Mutational study of a nanobody designed against shikimate kinase

The target is shikimate kinase from Campylobacter iguaniorum, an enzyme of the pathway that supplies precursors of the aromatic amino acids. The site considered here is largely helical, with an adjoining loop, and mixes hydrophobic side chains with charged ones.

Target sequence: MSTQNIVLSGFMGSGKSTIAKALATNLDKFMLDCDYILEGFNAMKAKDMRAKFGDLAFKISQEKMFLFLKNSVKNSVIATGGNMHWLSLNELGVNFYLKTSFETIIDRLSKDKNELEKRPIFQDMQKACKLHVQTQDKFSQMADFTIVTDDKSIELVKDEILNLIKEKL

Starting binder, a nanobody (VHH) of 116 residues: EVQLQASGGGLVQAGGSLRLSCAASRSNLRFYVPGWYRQAPGKQRELVASIGILDSTNYPDSVKGRFAISRDNAENTVYLQMNSLKPEDTAVYYCNTEYDDFNSFWGQGTQVTVSS

Co-folded model of the target and the binder:
Amino acid sequence: MSTQNIVLSGFMGSGKSTIAKALATNLDKFMLDCDYILEGFNAMKAKDMRAKFGDLAFKISQEKMFLFLKNSVKNSVIATGGNMHWLSLNELGVNFYLKTSFETIIDRLSKDKNELEKRPIFQDMQKACKLHVQTQDKFSQMADFTIVTDDKSIELVKDEILNLIKEKL
Amino acid sequence: EVQLQASGGGLVQAGGSLRLSCAASRSNLRFYVPGWYRQAPGKQRELVASIGILDSTNYPDSVKGRFAISRDNAENTVYLQMNSLKPEDTAVYYCNTEYDDFNSFWGQGTQVTVSS
Repeated sequence: MSTQNIVLSGFMGSGKSTIAKALATNLDKFMLDCDYILEGFNAMKAKDMRAKFGDLAFKISQEKMFLFLKNSVKNSVIATGGNMHWLSLNELGVNFYLKTSFETIIDRLSKDKNELEKRPIFQDMQKACKLHVQTQDKFSQMADFTIVTDDKSIELVKDEILNLIKEKL
Repeated sequence: EVQLQASGGGLVQAGGSLRLSCAASRSNLRFYVPGWYRQAPGKQRELVASIGILDSTNYPDSVKGRFAISRDNAENTVYLQMNSLKPEDTAVYYCNTEYDDFNSFWGQGTQVTVSS
């Protein structure tokens, strides 16, 4: 238990990276952001990788990273990618699913135009909503804990997770 | 478009084993994320196994340790080995594969019945 990773999962725009940074600081642990790891591995942004080499190549790089994290990384806070629902994220450590309604995600993204532009899926809101619905069960099935983030501050979500770590782990 | 054909279902005693096969044609399965799902009467369809492009596997707790998914690239076929079967495993089993974020392709189901 003391060497297990703390894993944050959830749809794009659910706040995984922000919450992971706050948790890692509080727990005095390294924070690993899967999007940045992939960006380093592929030497380009995720949207450019998909556009240039297609979905298959991107999925292969995601699975390579997943196997590396599973086999080689301990005692860290891991922010997973919002489209990694097809991988067994609970094998990376204790998995906290940040459950965020689609409406809340859109509201958060509308306040930061740079975040919206980083994620091409949100250029088609109907597709984004469909994907959110389709992946919700997969994230939920892998969750050790589900944290609803709607109407909560970053600090409240962080504190809720920290309390669960103290009480249940 | 990939065509999937599932087979290997049947009647088996509790504690027994079955091996399901999902043969693919018109495309090469090794470039996809195939999976097995099951649906019992009155229940939602649920994932029981999937296998990634690099052979990482994913199982729900209800079947972990009892079911094993595998792939045979030479036969373009995905298998589900089901051991220690229980009456609650009774369902129609479907194979699928994902070919992009929004779409999957499904085979016809095969019935598995586990008697006590």

All structures and effects on binding are computed estimates, and none has been tested experimentally. Numbering runs sequentially along each chain and follows no antibody scheme. Residues belong to the binder unless assigned to the target, and CDR1 to CDR3 are its variable loops. Each trial mutates the reference, meaning the best design so far, and is compared with it.

1. I53K+D100Y lowers predicted binding relative to the starting design. In CDR2, I53 rests against target L56, K59 and I60, with its backbone hydrogen-bonded to target E63, while D100 in CDR3 only grazes target D55. The variant cannot be placed reliably on the target. A plausible cost is a positive charge in a hydrophobic contact beside a lysine, although the mutations are not separated.

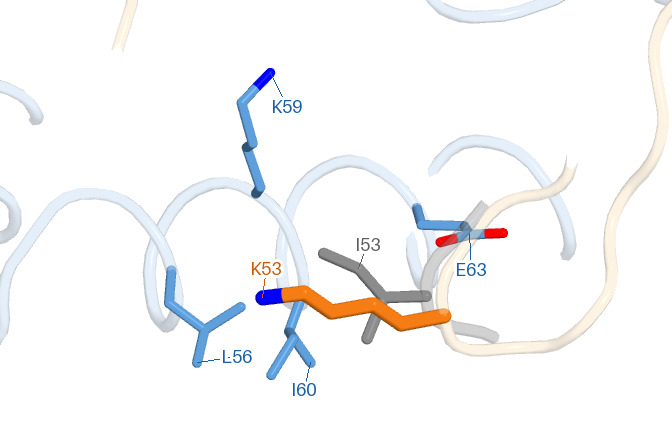
I53K overlaid on the reference pose near target L56, K59, I60 and E63, with the old side chain gray, the new one orange and target residues blue. These views use one predicted model apiece and draw its polar contacts as dashes; a bond that most other predictions lack is treated as absent in the text.

2. F31L+S56R+D100L probably makes a worse binder, according to the prediction. F31 in CDR1 lies against target L56, and S56 in CDR2 hydrogen-bonds to target E63 and contacts target F66. No dependable complex emerges. Arginine may be too long for the serine's place, but either new leucine could also contribute.

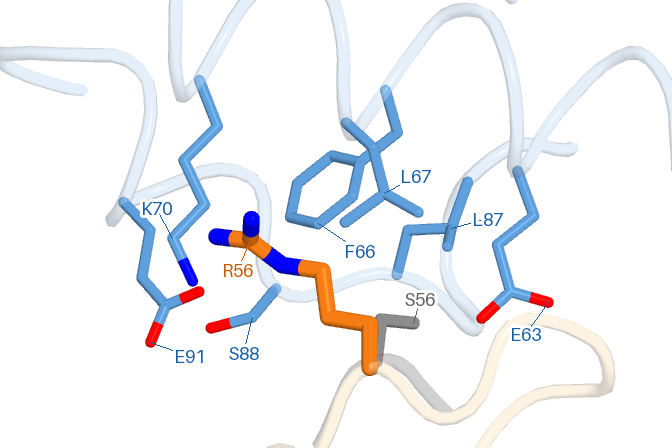
S56R overlaid on the reference pose near target E63, F66, K70 and E91.

3. F31Y+L54F+D100E is modeled as an affinity-reducing change. L54 in CDR2 fits along a target helix at E63, K64 and L67, where a rigid aromatic ring might sit less comfortably. The variant's position is uncertain, so this explanation remains an inference.

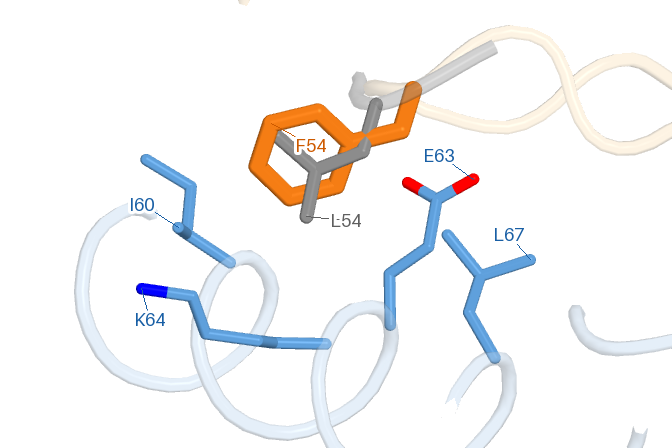
L54F beside target I60, E63, K64 and L67.

4. Carrying I53L+N58R+D100A, the binder is impaired in predicted binding. The mutations reshape the hydrophobic side chain at 53, lengthen the CDR2 residue touching target S88, and remove a peripheral charge. No trustworthy arrangement results, and the earlier contacts do not explain the decline.

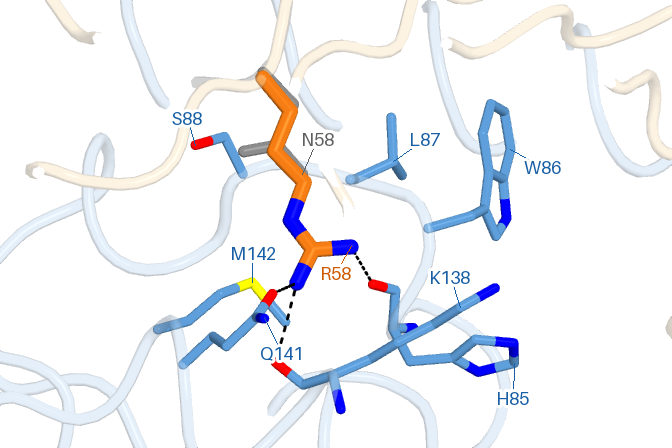
N58R among target H85, W86, S88 and M142.

5. I53V+D55A+S56F is expected to weaken binding. All these CDR2 positions form backbone hydrogen bonds to target E63 in the reference. The new contacts are unresolved, but valine offers less hydrophobic surface, and phenylalanine lacks the hydroxyl that S56 directs toward that glutamate.

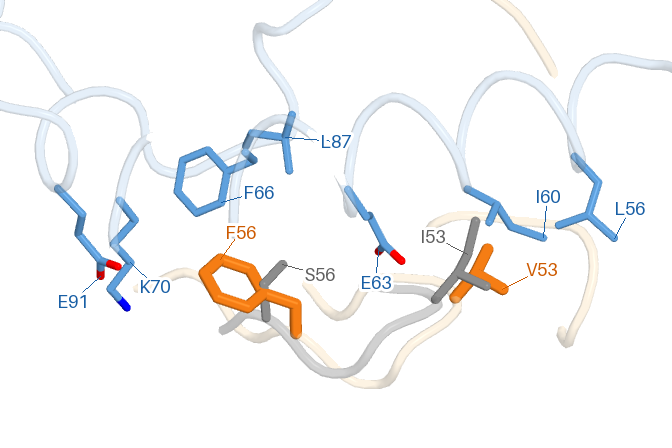
S56F and I53V near target L56, I60, E63 and F66.

6. F31L+S104E raises predicted binding and becomes the reference. S104 in CDR3 has no stable partner, whereas E104 forms a salt bridge with target K138, a likely source of the gain. L31 gives up the contact with target L56, which Y32 takes over. E98 also gains a salt bridge to target K59 and a hydrogen bond to target H85, while F102 leaves target L131.

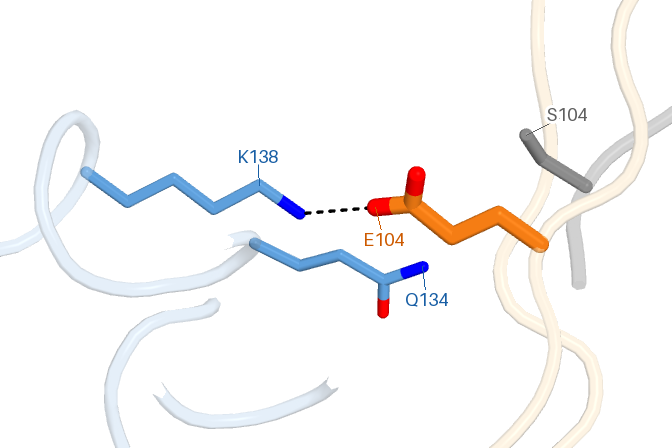
S104E beside target Q134 and K138.

7. Y32L+I53L+N58R gives what is predicted to be a better binder, and is carried forward. N58 contacts only target S88, while the longer R58 hydrogen-bonds to the backbone of target H85 and lies against target W86, S88 and M142. L53 preserves the isoleucine's contacts, and D101 and F102 both reach target L131. These gains may outweigh the lost hydrogen bond to target S88, the withdrawal of residue 32 from target L56, and that of E98 from target K59 and H85.

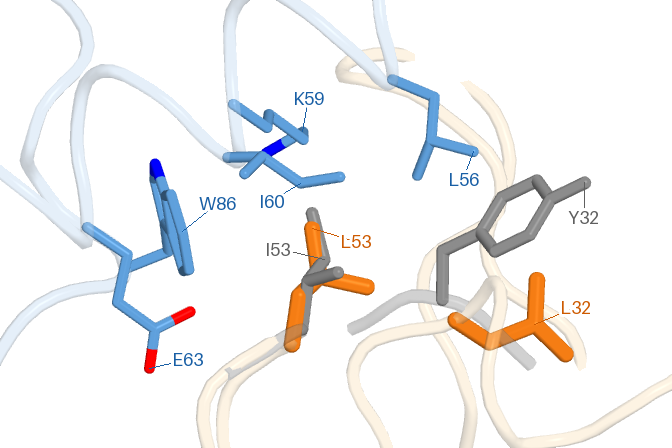
I53L and Y32L near target L56, K59, I60 and E63.

8. S56H+R58Q+F102V is computed to reduce affinity. H56 reaches target L67, K70 and E91 but loses the side-chain hydrogen bond to target E63. Q58 retains only target S88, and V102 in CDR3 trades target I121 and L131 for target K130 and Q134. E98 recovers target K59 and H85, but D101 approaches the like charge of target D55. The reduced coverage of the target loop is one of several plausible costs.

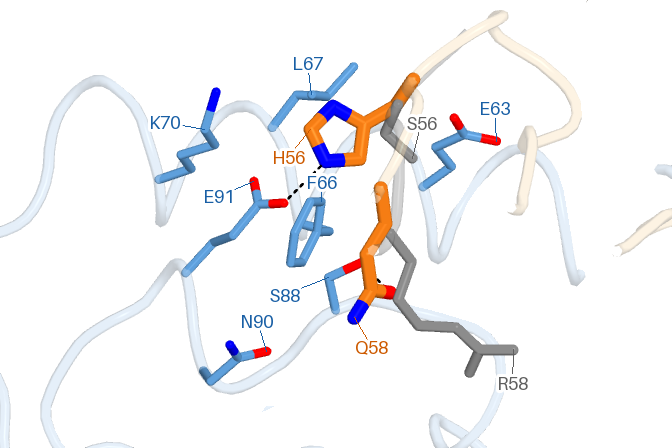
S56H and R58Q near target E63, F66, S88 and E91.

9. With V33P+S56R+Y59Q, the binder is severely impaired in modeled binding and has no well-defined placement. V33 in CDR1 sits against target W86, while Y59 in CDR2 just brushes target M142. Proline may distort CDR1, and arginine at 56 again accompanies a decline, though without being isolated.

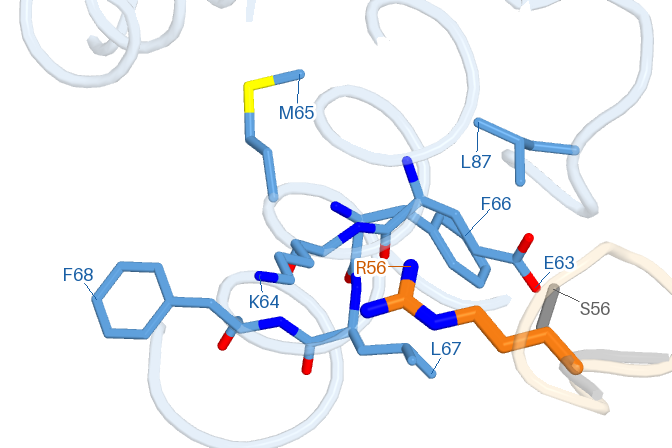
S56R overlaid on the reference pose near target E63, F66, L67 and L87.

10. S56D+D101Y+F102W greatly weakens predicted binding. Aspartate would put a negative charge beside target E63, where serine offers a hydrogen bond. The larger rings might also crowd CDR3, where D101 touches target L131 and F102 meets target I121, K127 and L131. The modeled complex is too uncertain to distinguish these explanations.

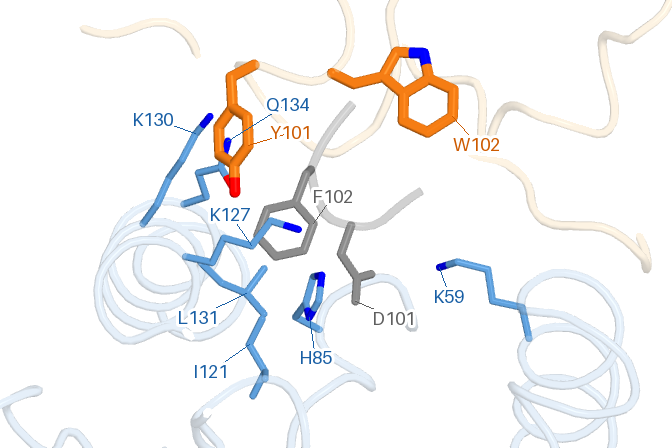
F102W and D101Y overlaid on the reference pose near target I121, K127 and L131.

11. L54N+E98T brings computed binding sharply down, leaving no credible bound geometry. L54 covers target I60, E63, K64 and L67, and E98 in CDR3 pairs with target K138. Asparagine is polar, and threonine is short and neutral, so hydrophobic packing and a salt bridge are probably sacrificed together.

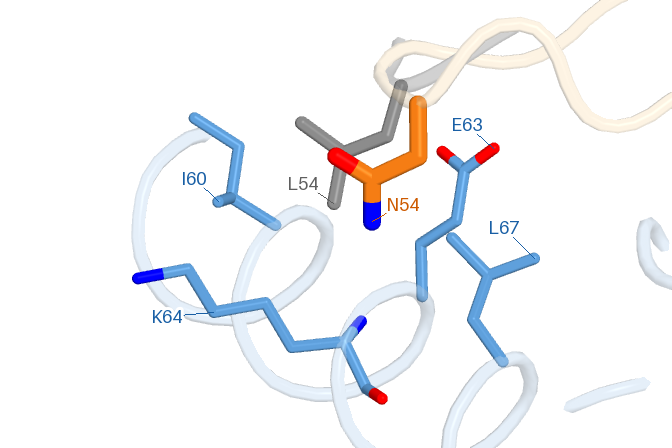
L54N overlaid on the reference pose near target I60, E63, K64 and L67.

12. V33M+L53H+L54Q is predicted to make a much worse binder. The leucines lie along the target helix from L56 to L67, and V33 meets target W86. Although the new contacts cannot be established, polar replacements probably suit that helical face poorly, and methionine may need more room than valine.

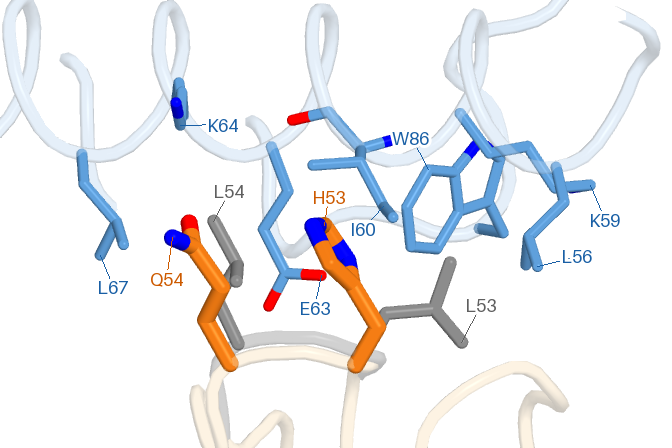
L54Q and L53H overlaid on the reference pose near target L56, I60, E63 and L67.

13. G52A+D55G+E104S is a strongly affinity-reducing change in the model, with no settled pose. Reverting E104 removes a charge paired with target K138. In CDR2, G52 skims target E63 and W86, and binder D55 only skims target E63, so any harm there may come through loop shape or flexibility.

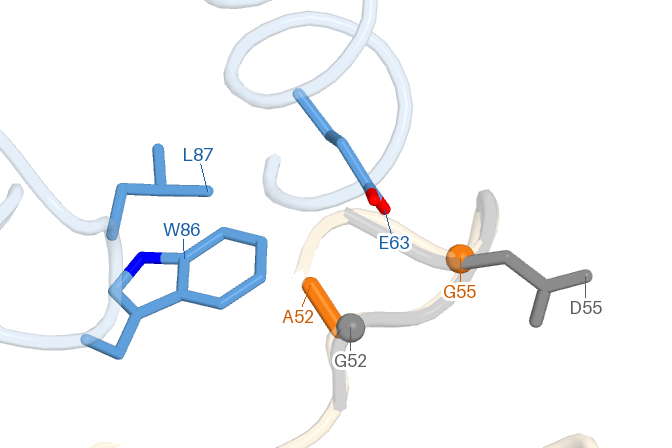
G52A and D55G near target E63, W86 and L87.

14. Carrying P34S+D55G, the binder is greatly impaired in predicted binding and cannot be positioned with confidence. P34 in CDR1 makes no lasting target contact and binder D55 makes very little, so direct contacts do not explain the result. Removing proline and adding glycine both free the backbone, which may loosen the binding loops.

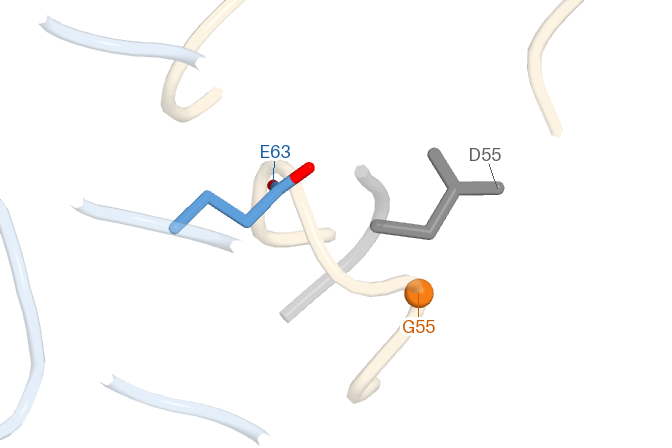
D55G beside target E63.

15. Y59L+E98Y is expected to weaken binding severely. Y59 is marginal to the interface, whereas E98 forms a salt bridge with target K138 that tyrosine cannot replace. The variant yields no reliable contacts, but together with trial 11 it suggests a preference for an acid at 98.

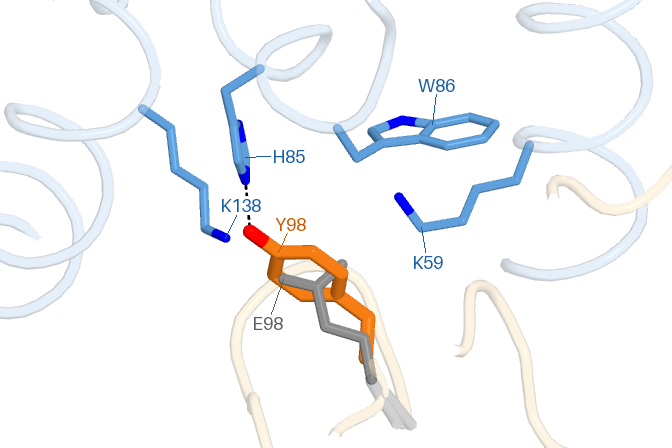
E98Y among target K59, H85, W86 and K138.

16. G52V+F102V puts modeled binding far below the reference, and the orientation becomes uncertain. Valine adds bulk where glycine lies close to target E63 and W86, and at 102 it removes the ring facing target I121, K127 and L131. Either mutation could be responsible.

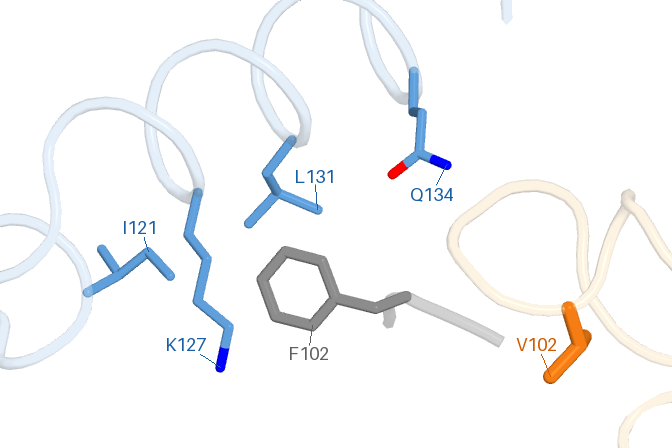
F102V overlaid on the reference pose near target I121, K127, L131 and Q134.

17. Y59R+Y99G+D100A probably makes a better binder by prediction, and becomes the reference. A100 settles against target D55 and L56, plausibly because repulsion between the aspartates is relieved. R59 remains marginal to target M142, and G99 brushes target K59 where tyrosine had no stable contact. E98 regains target K59 and H85, F102 moves from target I121 and K127 to target N83, and D101 leaves target L131, suggesting a wider adjustment of CDR3.

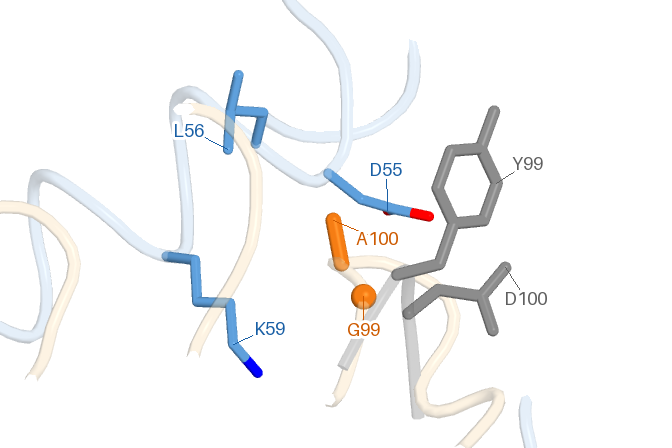
D100A and Y99G near target D55, L56 and K59.

18. G52I+D55F is computed to reduce affinity greatly, and no convincing complex is obtained. Both original residues touch the target only lightly, around its E63. Alanine, valine and isoleucine at 52 all accompany large losses, suggesting that CDR2 needs glycine's small size or backbone freedom, although each comes with other mutations.

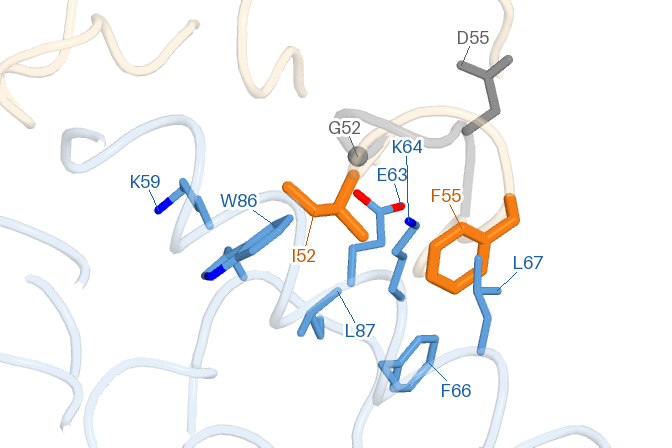
G52I and D55F overlaid on the reference pose near target E63, F66, W86 and L87.

The best design is that of trial 17, which carries F31L+Y32L+I53L+N58R+Y59R+Y99G+D100A+S104E. It is predicted to bind far better than the starting design, with moderate confidence in its interface.

Final sequence: EVQLQASGGGLVQAGGSLRLSCAASRSNLRLLVPGWYRQAPGKQRELVASIGLLDSTRRPDSVKGRFAISRDNAENTVYLQMNSLKPEDTAVYYCNTEGADFNEFWGQGTQVTVSS

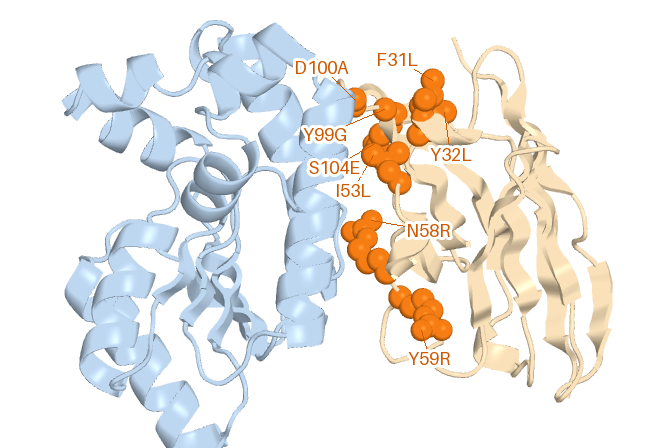
The final complex, with the target pale blue, the binder pale orange and side chains that differ from the start shown as orange spheres.

The predictions favor a CDR2 with aliphatic side chains at 53 and 54 along the target helix, a small hydroxyl at 56, and backbone hydrogen bonds converging on target E63. Arginine at 58 spans the target loop from H85 to S88, and V33 joins it against target W86. In CDR3 they favor glutamates at 98 and 104 facing target K138, with E98 also reaching target K59 and H85, a small neutral residue at 100, and phenylalanine at 102 against target N83, H85 and L131. Framework L47 adds a backbone hydrogen bond to target Q141.

These preferences are inferred from combined mutations and depend on context, since I53L+N58R+D100A lowers predicted binding in the starting design yet appears in full in the best one. With that reservation, the predictions argue against polar residues at 53 and 54, bulk or charge at 56, loss of the acids at 98 and 104, and replacement of binder G52 or D55, whose slight contacts may conceal a role in shaping CDR2.